# Reshaping an antibody interface with a Sinorhizobium DUF982 protein

The starting design was an antibody Fv, modelled against a largely helical face of a DUF982 domain-containing protein from Sinorhizobium. All structures and effects on binding came from computer prediction, and none was measured.

Target sequence: MSAGPWSECVVVRSGDGTLVFVSTTSEALAMLQEAWPRRKGPAYHAAVSACEEVLSGHLAPYVARIAFLDASREAGIAVAP

Starting design: VH: QVQLVQSGAEVKKPGASVKVSCKASGYTFTDYAMHWVRQAPGQGLEWIGYIIIIYDYIYYNQKFKNRVTMTRDTSTSTAYMELSRLRSEDTAVYYCARGLPFSSSSFRAMDIWGQGTTLTVSS VL: DIQMTQSPSSLSASVGDRVTITCKASQSLILRGTNKLNWYQQKPGKAPKLLIYAASSLQSGVPSRFSGSGSGTDFTLTISPVQAEDFATYYCQQSVSPTLTFGAGTKLELK

Predicted complex (target, then binder):
Amino acid sequence: MSAGPWSECVVVRSGDGTLVFVSTTSEALAMLQEAWPRRKGPAYHAAVSACEEVLSGHLAPYVARIAFLDASREAGIAVAP
Amino acid sequence: QVQLVQSGAEVKKPGASVKVSCKASGYTFTDYAMHWVRQAPGQGLEWIGYIIIIYDYIYYNQKFKNRVTMTRDTSTSTAYMELSRLRSEDTAVYYCARGLPFSSSSFRAMDIWGQGTTLTVSS
Amino acid sequence: DIQMTQSPSSLSASVGDRVTITCKASQSLILRGTNKLNWYQQKPGKAPKLLIYAASSLQSGVPSRFSGSGSGTDFTLTISPVQAEDFATYYCQQSVSPTLTFGAGTKLELK
């Protein structure tokens, strides 16, 4: 339950070119776990950790948003707002 | 070689403030959280708070929330803790300690510790 | 805050002995399937050293004579066989809550 909606969404481009608007930590974690590009670097792993911590109530939701945006940039799928 | 080097001993009067520095070397500073822990003479360990370096996200032990400020400077790989309105019971050794990598589920375990900074608060 | 109770507060042992130290938490330390309990060793005048994380995972560089066990609220650090360099104070620490807490410590002395 939870952990959102974020004050601003993050927009990413999916593999089929479609724009995906991510506004909650649960949506972000699902995308990281189920629909992420193959190359997974340090920002990806930090985003998974941040999302899990936020969903457990141990970090504020904005941390997951920042981490997810960083991971999206690392993966080359972030779309400028 | 991974290490944390803290600033030197401090002697302060009640009501003053102290700022302790913790310079990190030998690792990627932004991949980790930094914790602050103190130990009064003859006593156990007391956790003060942490900062997740990359996000500048800070969580304080509520006991200290109104008197402690944690900051970091990523350009110098240095973390800081400032404690204000000092009392004699703040006399302790203050440690900085690096957590395991933030990407780890165990980043609140503290694997590398500074040498400690002795603070004496006396009238 | 989660209360951490260590026992005994101190004990004496000889080199070669098997020693157990216990740590009890006021509530379960399981979060997302992992026990959030760490063990530290501290010698006089020195900073603590991480021995065990996640209840039973041995930190790199720590001798295998140290082991951690337990789950939920009851945890044990075992040292077998005790060596001369193991006389120190041992602390448990929980990280299941946002505010981290340590046990009061167990002092292991040479007898």
């Amino acid at each position: 339950m939870s952990a959102g909606p974020w004050s601003e969404c993050v927009v990413v481009r999916s593999g089929d070119g479609t724009l995906v608007f991510v506004s909650t930590t649960s949506e972000a974690l699902a995308m990281l776990q189920e629909a992420w590009p193959r190359r997974k670097g340090p920002a990806y792993h930090a985003a998974v950790s941040a999302c899990e911590e936020v969903l457990s109530g141990h970090l504020a939701p904005y941390v997951a948003r920042i981490a997810f945006l960083d991971a999206s940039r690392e993966a080359g799928i972030a779309v400028a707002p | 070689q991974v290490q944390l080097v803290q600033s030197g001993a401090e002697v302060k009067k009640p009501g003053a403030s102290v700022k302790v520095s913790c310079k990190a070397s030998g690792y990627t500073f932004t991949d980790y959280a930094m914790h602050w822990v103190r130990q009064a003479p003859g006593q156990g360990l007391e956790w003060i708070g942490y900062i997740i370096i990359i996000y500048d996200y800070i969580y304080y032990n509520q006991k200290f929330k109104n008197r402690v400020t944690m900051t970091r400077d990523t350009s110098t790989s240095t973390a800081y803790m400032e404690l204000s309105r000092l009392r004699s019971e703040d006399t302790a050794v203050y440690y900085c300690a690096r957590g395991l990598p933030f990407s780890s589920s165990s980043f609140r375990a503290m694997d590398i510790w500074g040498q400690g900074t002795t603070l004496t608060v006396s009238s | 805050d989660i209360q951490m109770t260590q026992s005994p507060s101190s004990l004496s042992a000889s080199v070669g002995d098997r020693v157990t130290i216990t740590c009890k938490a006021s509530q379960s330390l399981i979060l997302r399937g992992t026990n959030k309990l760490n063990w530290y060793q501290q010698k006089p005048g020195k900073a603590p050293k991480l021995l065990i994380y996640a209840a039973s995972s041995l930190q790199s560089g720590v001798p295998s004579r140290f082991s951690g066990s337990g789950s939920g609220t009851d945890f044990t650090l075992t040292i077998s066989p005790v060596q001369a360099e193991d006389f120190a104070t041992y602390y448990c620490q929980q990280s299941v809550s946002p505010t981290l807490t340590f046990g009061a410590g167990t002092k292991l002395e040479l007898k």

Numbering is sequential along each chain. Antibody residues are marked HC (heavy chain) or LC (light chain), and unmarked residues belong to the target.

In CDR-H2, HC Ile52, HC Tyr55 and HC Tyr57 covered a hydrophobic patch running from Leu59 to Ala67. CDR-H3 lay along the helix spanning His45 to Glu53. The light chain met the end of that helix and His58 in the loop beyond it.

Each step was made on the best design so far, called the reference, and compared with it.

## The aromatic contacts and the light-chain edge

Step 1 combined HC Y55M with LC V96L. HC Tyr55 had rested against Val63, Ile66 and Ala67, while the backbone of LC Val96 hydrogen-bonded to His58. The modelled interaction got much weaker, and the antibody could not be placed reliably. Losing the broad tyrosine ring was a plausible cause, although the two changes were not separated.

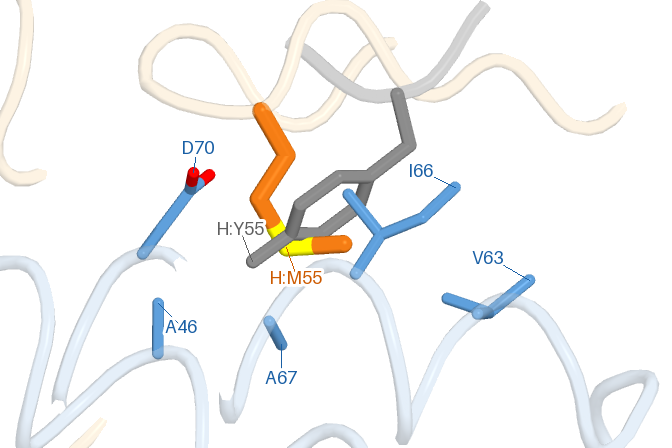
HC Y55M is shown with the old side chain in gray, the new one in orange and target residues, including Val63, Ile66 and Ala67, in blue. Each close-up shows one of several predicted models, with close polar atoms joined by dashes; only those that persist from model to model count as bonds in the text.

Step 2, HC Y57M, replaced the tyrosine lying across Leu59, Ala60, Tyr62 and Val63. The result was a far poorer predicted binder with no dependable pose. Methionine is hydrophobic, but its narrow, flexible chain probably could not cover this surface as a flat ring did.

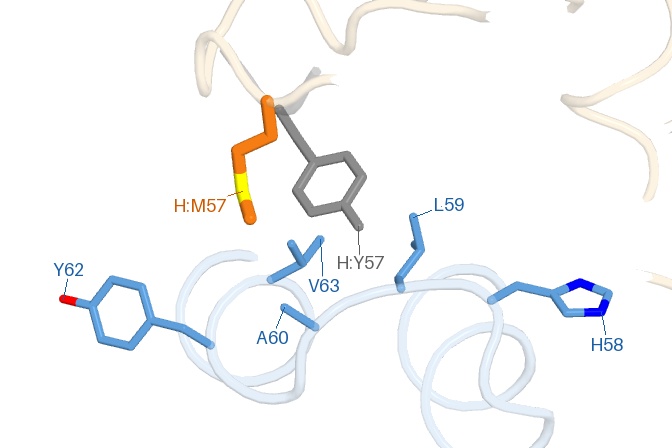
HC Y57M appears beside Leu59, Ala60, Tyr62 and Val63.

Step 3 was HC F102I. The phenylalanine had contacted Ala46, Ala50 and Leu59, with a backbone hydrogen bond to Ser49. The change was expected to reduce affinity. Isoleucine kept only the Ala46 contact, suggesting that it was too short to span the alanines and reach Leu59.

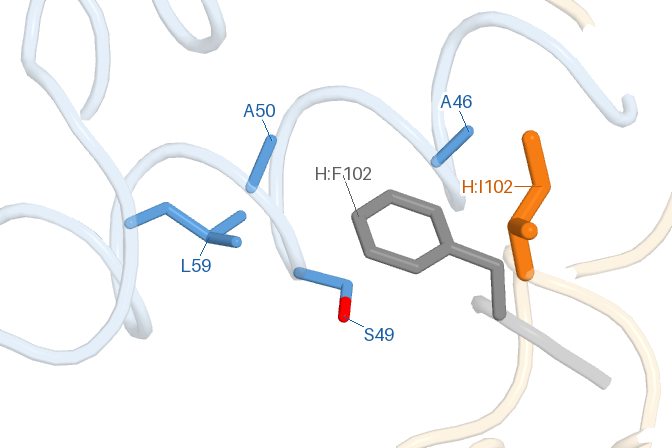
HC F102I is drawn with Ala46, Ser49, Ala50 and Leu59.

In step 4, LC R32Y exchanged an arginine that formed a salt bridge with Glu53, lay against Glu52, and hydrogen-bonded to Ser56 and the Glu52 backbone. The modelled interaction became far weaker, leaving the pose uncertain. A neutral ring seemed a poor substitute for a positive charge beside these glutamates.

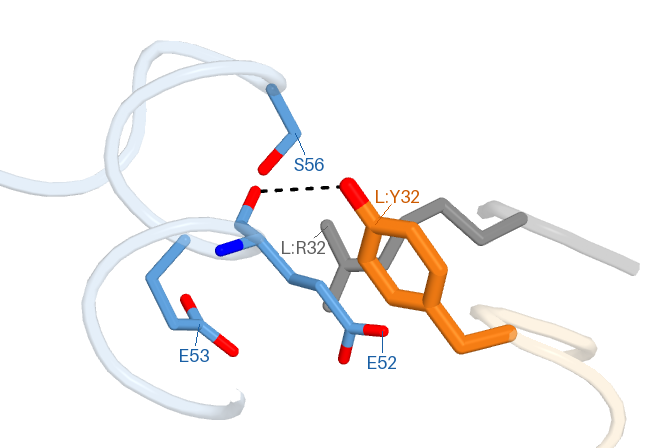
LC R32Y is shown near Glu52, Glu53 and Ser56.

## The CDR-H2 rim and the central contacts

Step 5 introduced HC I54R where the isoleucine had made no consistent contact with the target. This design was a better predicted binder and replaced the starting design as the reference. The arginine only grazed Pro42, Ala43, Ala46 and Asp70, and LC Arg32 lost its hydrogen bond to the Glu52 backbone. Attraction to the acidic Asp70 may have helped, though no salt bridge was seen.

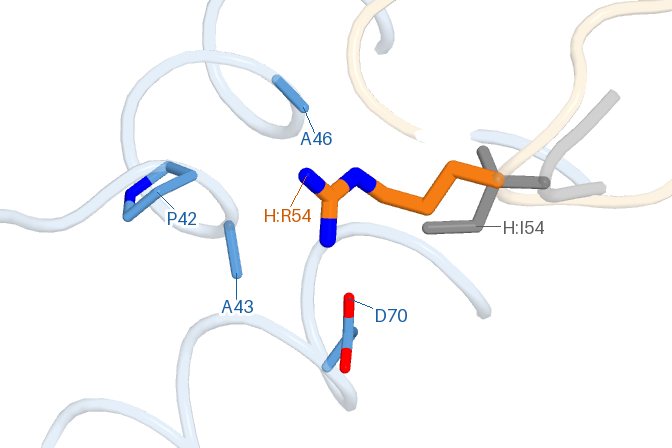
HC I54R appears with Pro42, Ala43, Ala46 and Asp70.

Step 6 paired HC Y57F with HC F102V. In the reference, HC Tyr57 touched Leu59, Tyr62 and Val63, while HC Phe102 touched Ala46, Ser49, Ala50 and Leu59. The pair was expected to reduce affinity sharply, and no reliable pose emerged. Valine presumably fell short as isoleucine had, so the cost of removing the tyrosine hydroxyl remained unknown.

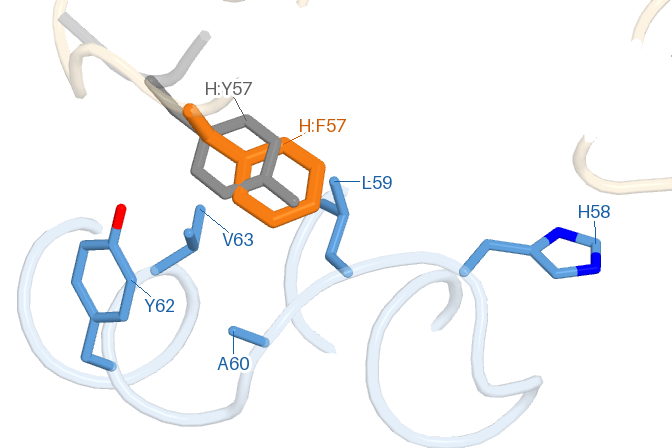
HC Y57F is drawn beside Leu59, Tyr62 and Val63.

Step 7, HC Y57N, put a small amide in place of the ring touching Leu59, Tyr62 and Val63. It gave a much poorer predicted binder whose placement was uncertain. Asparagine can form hydrogen bonds, but it likely offered too little nonpolar surface for this patch.

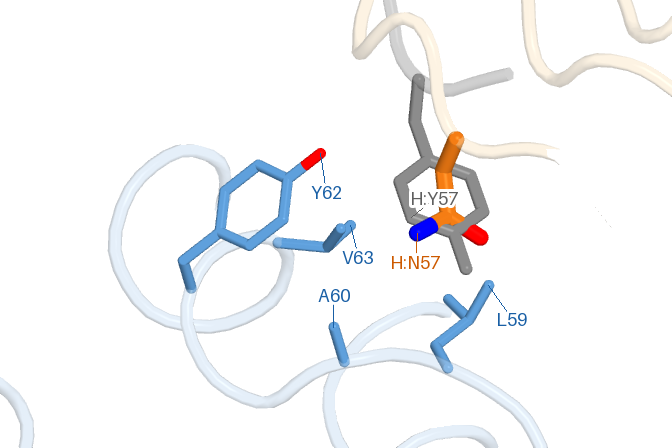
HC Y57N is shown with Leu59, Ala60, Tyr62 and Val63.

Step 8 made LC R32K, at the arginine then bonded to Glu53 and Ser56. Predicted affinity was about the same, and the reference was kept. Lysine hydrogen-bonded to the Glu52 backbone instead. Taken with the tyrosine result, this suggested that a flexible, positive side chain mattered more than its exact partners.

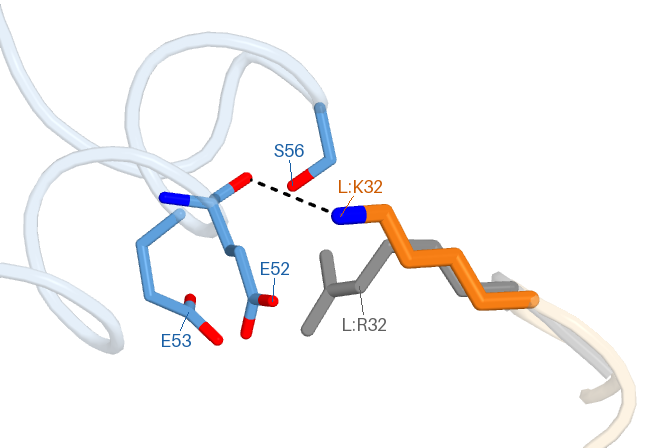
LC R32K appears near Glu52, Glu53 and Ser56.

In step 9, HC Y55W enlarged the ring resting on Val63, Ile66 and Ala67. The modelled interaction got much weaker. Yet tryptophan kept those contacts and added Ala50, while hydrogen bonds appeared from HC Tyr57 to the Ala60 backbone and from the HC Ser103 backbone to Ser49. The contacts did not explain the loss, a reminder that touching more of a target need not improve a design.

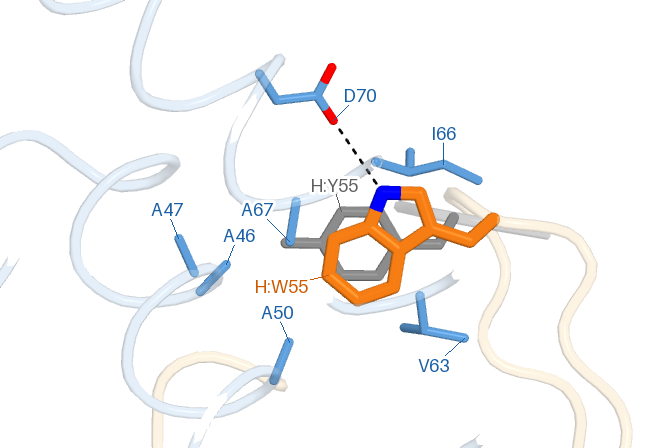
HC Y55W is drawn among Ala50, Val63, Ile66 and Ala67.

## CDR-H3 along the helix

Step 10, HC S105G, removed a side chain that had no lasting contact with the target. The change was expected to enhance affinity and joined HC I54R in the reference. The backbones of HC Gly105 and HC Ser103 both gained hydrogen bonds to Ser49. HC Ser103 also reached Ala46, while HC Phe102 stopped packing against Ser49. Glycine allows backbone angles that other residues disfavor, which may have let the loop settle against the helix.

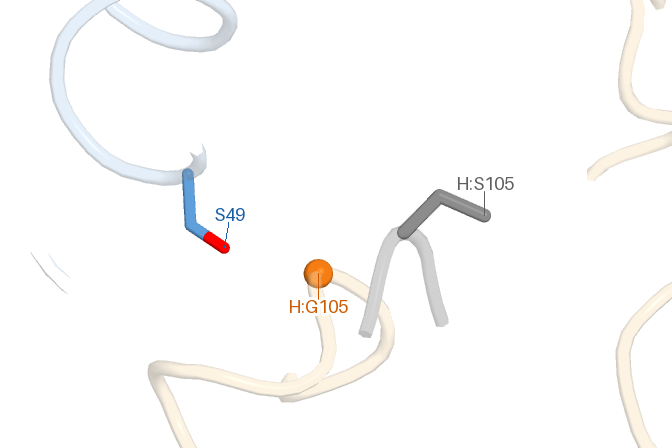
HC S105G is shown next to Ser49.

Step 11 was HC S103Q, at a serine that touched His45 and Ala46 and bonded to Ser49 through its backbone. The design was a far poorer predicted binder. Glutamine made the same contacts, so they offered no explanation, although a longer side chain may have been awkward so near the helix.

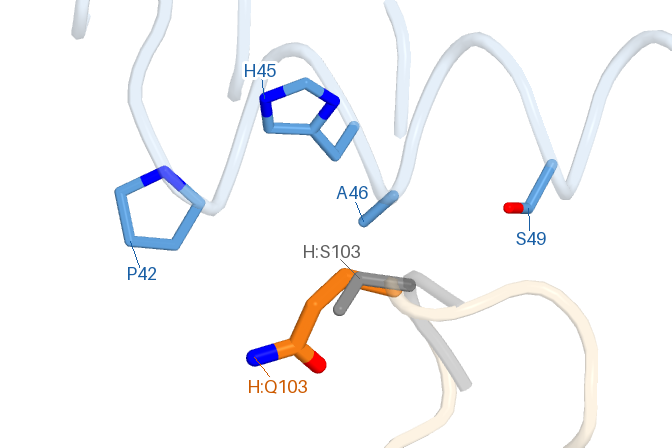
HC S103Q appears with Pro42, His45, Ala46 and Ser49.

In step 12, HC R108H replaced an arginine that formed a salt bridge with Glu53. The modelled interaction weakened greatly. Histidine only brushed Glu53 and His58. Being shorter and mostly uncharged, it probably lacked the reach or the charge to engage either well.

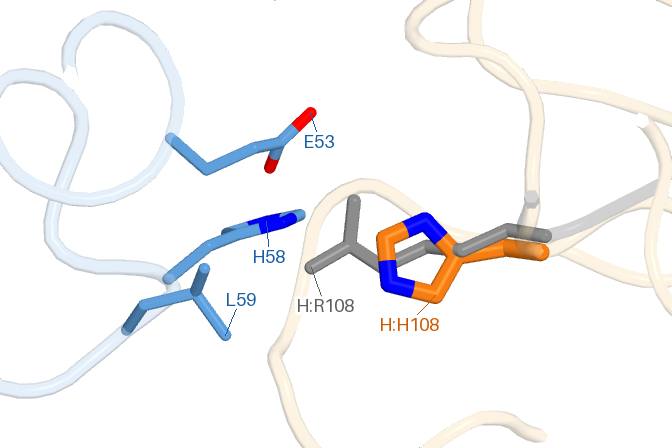
HC R108H is drawn near Glu53, His58 and Leu59.

## CDR-H2 beside the target's loop

Step 13, HC D56V, changed an aspartate in marginal contact with Tyr62. Expected affinity hardly moved, and the change was not kept. Valine touched Tyr62 just as lightly, though the HC Tyr55 backbone gained a hydrogen bond to that residue. The side chain at this position seemed to contribute little.

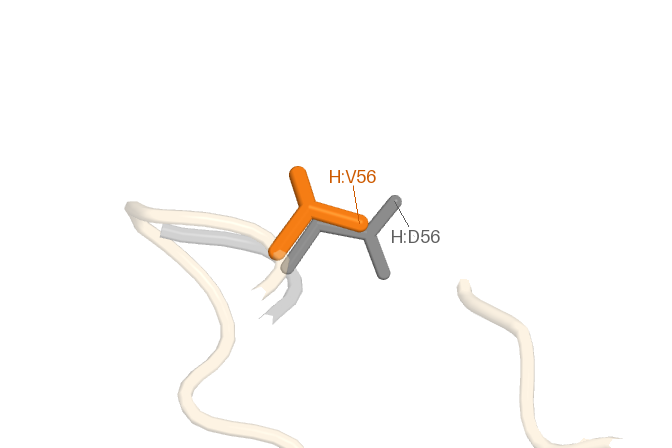
HC D56V is shown with no target residue close enough to be drawn.

Step 14 made HC Y50D, at a tyrosine that skimmed His58 and Leu59. The modelled interaction was about as strong as before, so the reference stood. Aspartate made no persistent contact, HC Phe102 regained its packing against Ser49, and HC Ser103 lost its hydrogen bond there. This tyrosine was apparently too peripheral for its ring to matter much.

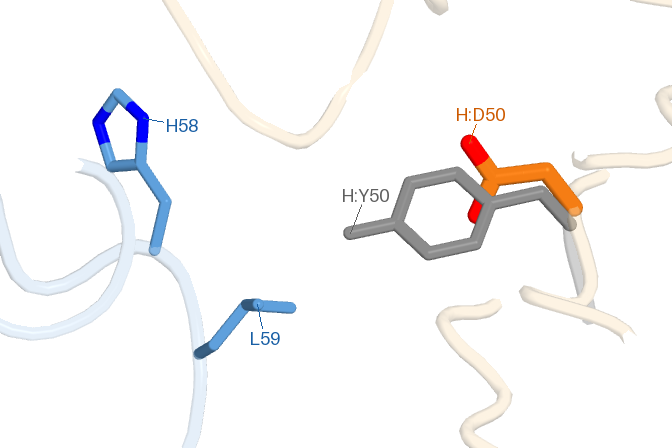
HC Y50D appears with His58 and Leu59.

Step 15 was HC Y57W. The tyrosine then lay across Leu59, Ala60, Tyr62 and Val63 and hydrogen-bonded to the Ala60 backbone. The change was expected to reduce affinity greatly, and it left no trustworthy pose. With smaller and larger replacements both faring badly, the site appeared to need tyrosine's particular shape, perhaps together with its hydroxyl.

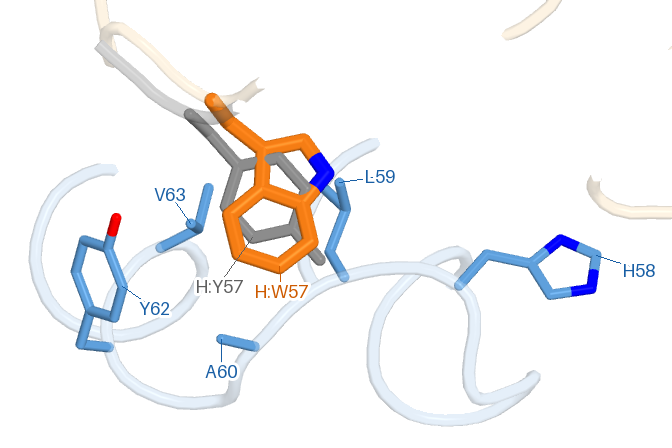
HC Y57W is drawn beside Leu59, Ala60, Tyr62 and Val63.

## Around Glu53 and His58

Step 16 combined HC F107Y with LC P98K. The phenylalanine had leaned on Glu53, and the proline on His58. The modelled interaction got stronger, and both changes entered the reference.

HC Tyr107 kept its packing and added a hydrogen bond to Glu53, whereas LC Lys98 only grazed Gly57 and His58. Hydrogen bonds also formed from the HC Tyr55 backbone to Tyr62 and from HC Tyr57 to the His58 backbone. HC Arg108 traded its Glu53 salt bridge for packing against His58, and HC Ser103 lost its bond to Ser49. A hydroxyl suits a neighboring carboxylate and may have helped, but neither change could be credited alone.

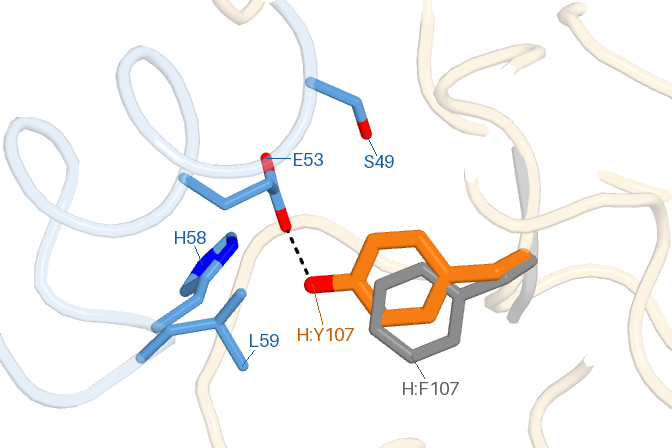
HC F107Y is shown with Ser49, Glu53, His58 and Leu59.

## The whole interface

The best design carried HC I54R, HC S105G, HC F107Y and LC P98K. It was a far better predicted binder than the starting design, and its interface was modelled with confidence.

Final design: VH: QVQLVQSGAEVKKPGASVKVSCKASGYTFTDYAMHWVRQAPGQGLEWIGYIIIRYDYIYYNQKFKNRVTMTRDTSTSTAYMELSRLRSEDTAVYYCARGLPFSSGSYRAMDIWGQGTTLTVSS VL: DIQMTQSPSSLSASVGDRVTITCKASQSLILRGTNKLNWYQQKPGKAPKLLIYAASSLQSGVPSRFSGSGSGTDFTLTISPVQAEDFATYYCQQSVSKTLTFGAGTKLELK

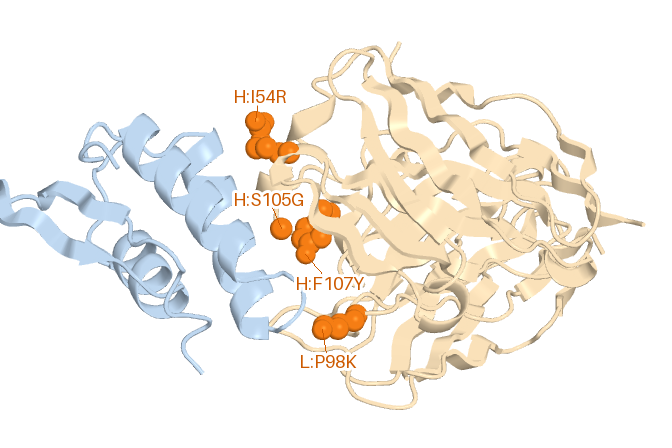
The final complex is shown with the target in pale blue, the antibody in pale orange and the changed side chains as orange spheres.

The predictions favored keeping HC Tyr55, HC Tyr57 and HC Phe102 on the hydrophobic surface around Ala46, Leu59 and Val63. Near Glu52 and Glu53, they favored arginine or lysine at LC position 32 and arginine over histidine at HC position 108, although the latter position's salt bridge was not essential. Tyrosine at HC position 107 was favored when paired with lysine at LC position 98.

Against the helix, the predictions preferred small residues, namely serine at HC position 103 and glycine at HC position 105. At the rim near Asp70, they preferred arginine at HC position 54. The changes to avoid were resizing the central aromatic rings, removing the positive side chains near the glutamates and lengthening HC Ser103. The single changes that raised predicted affinity both came at positions that had not yet engaged the target.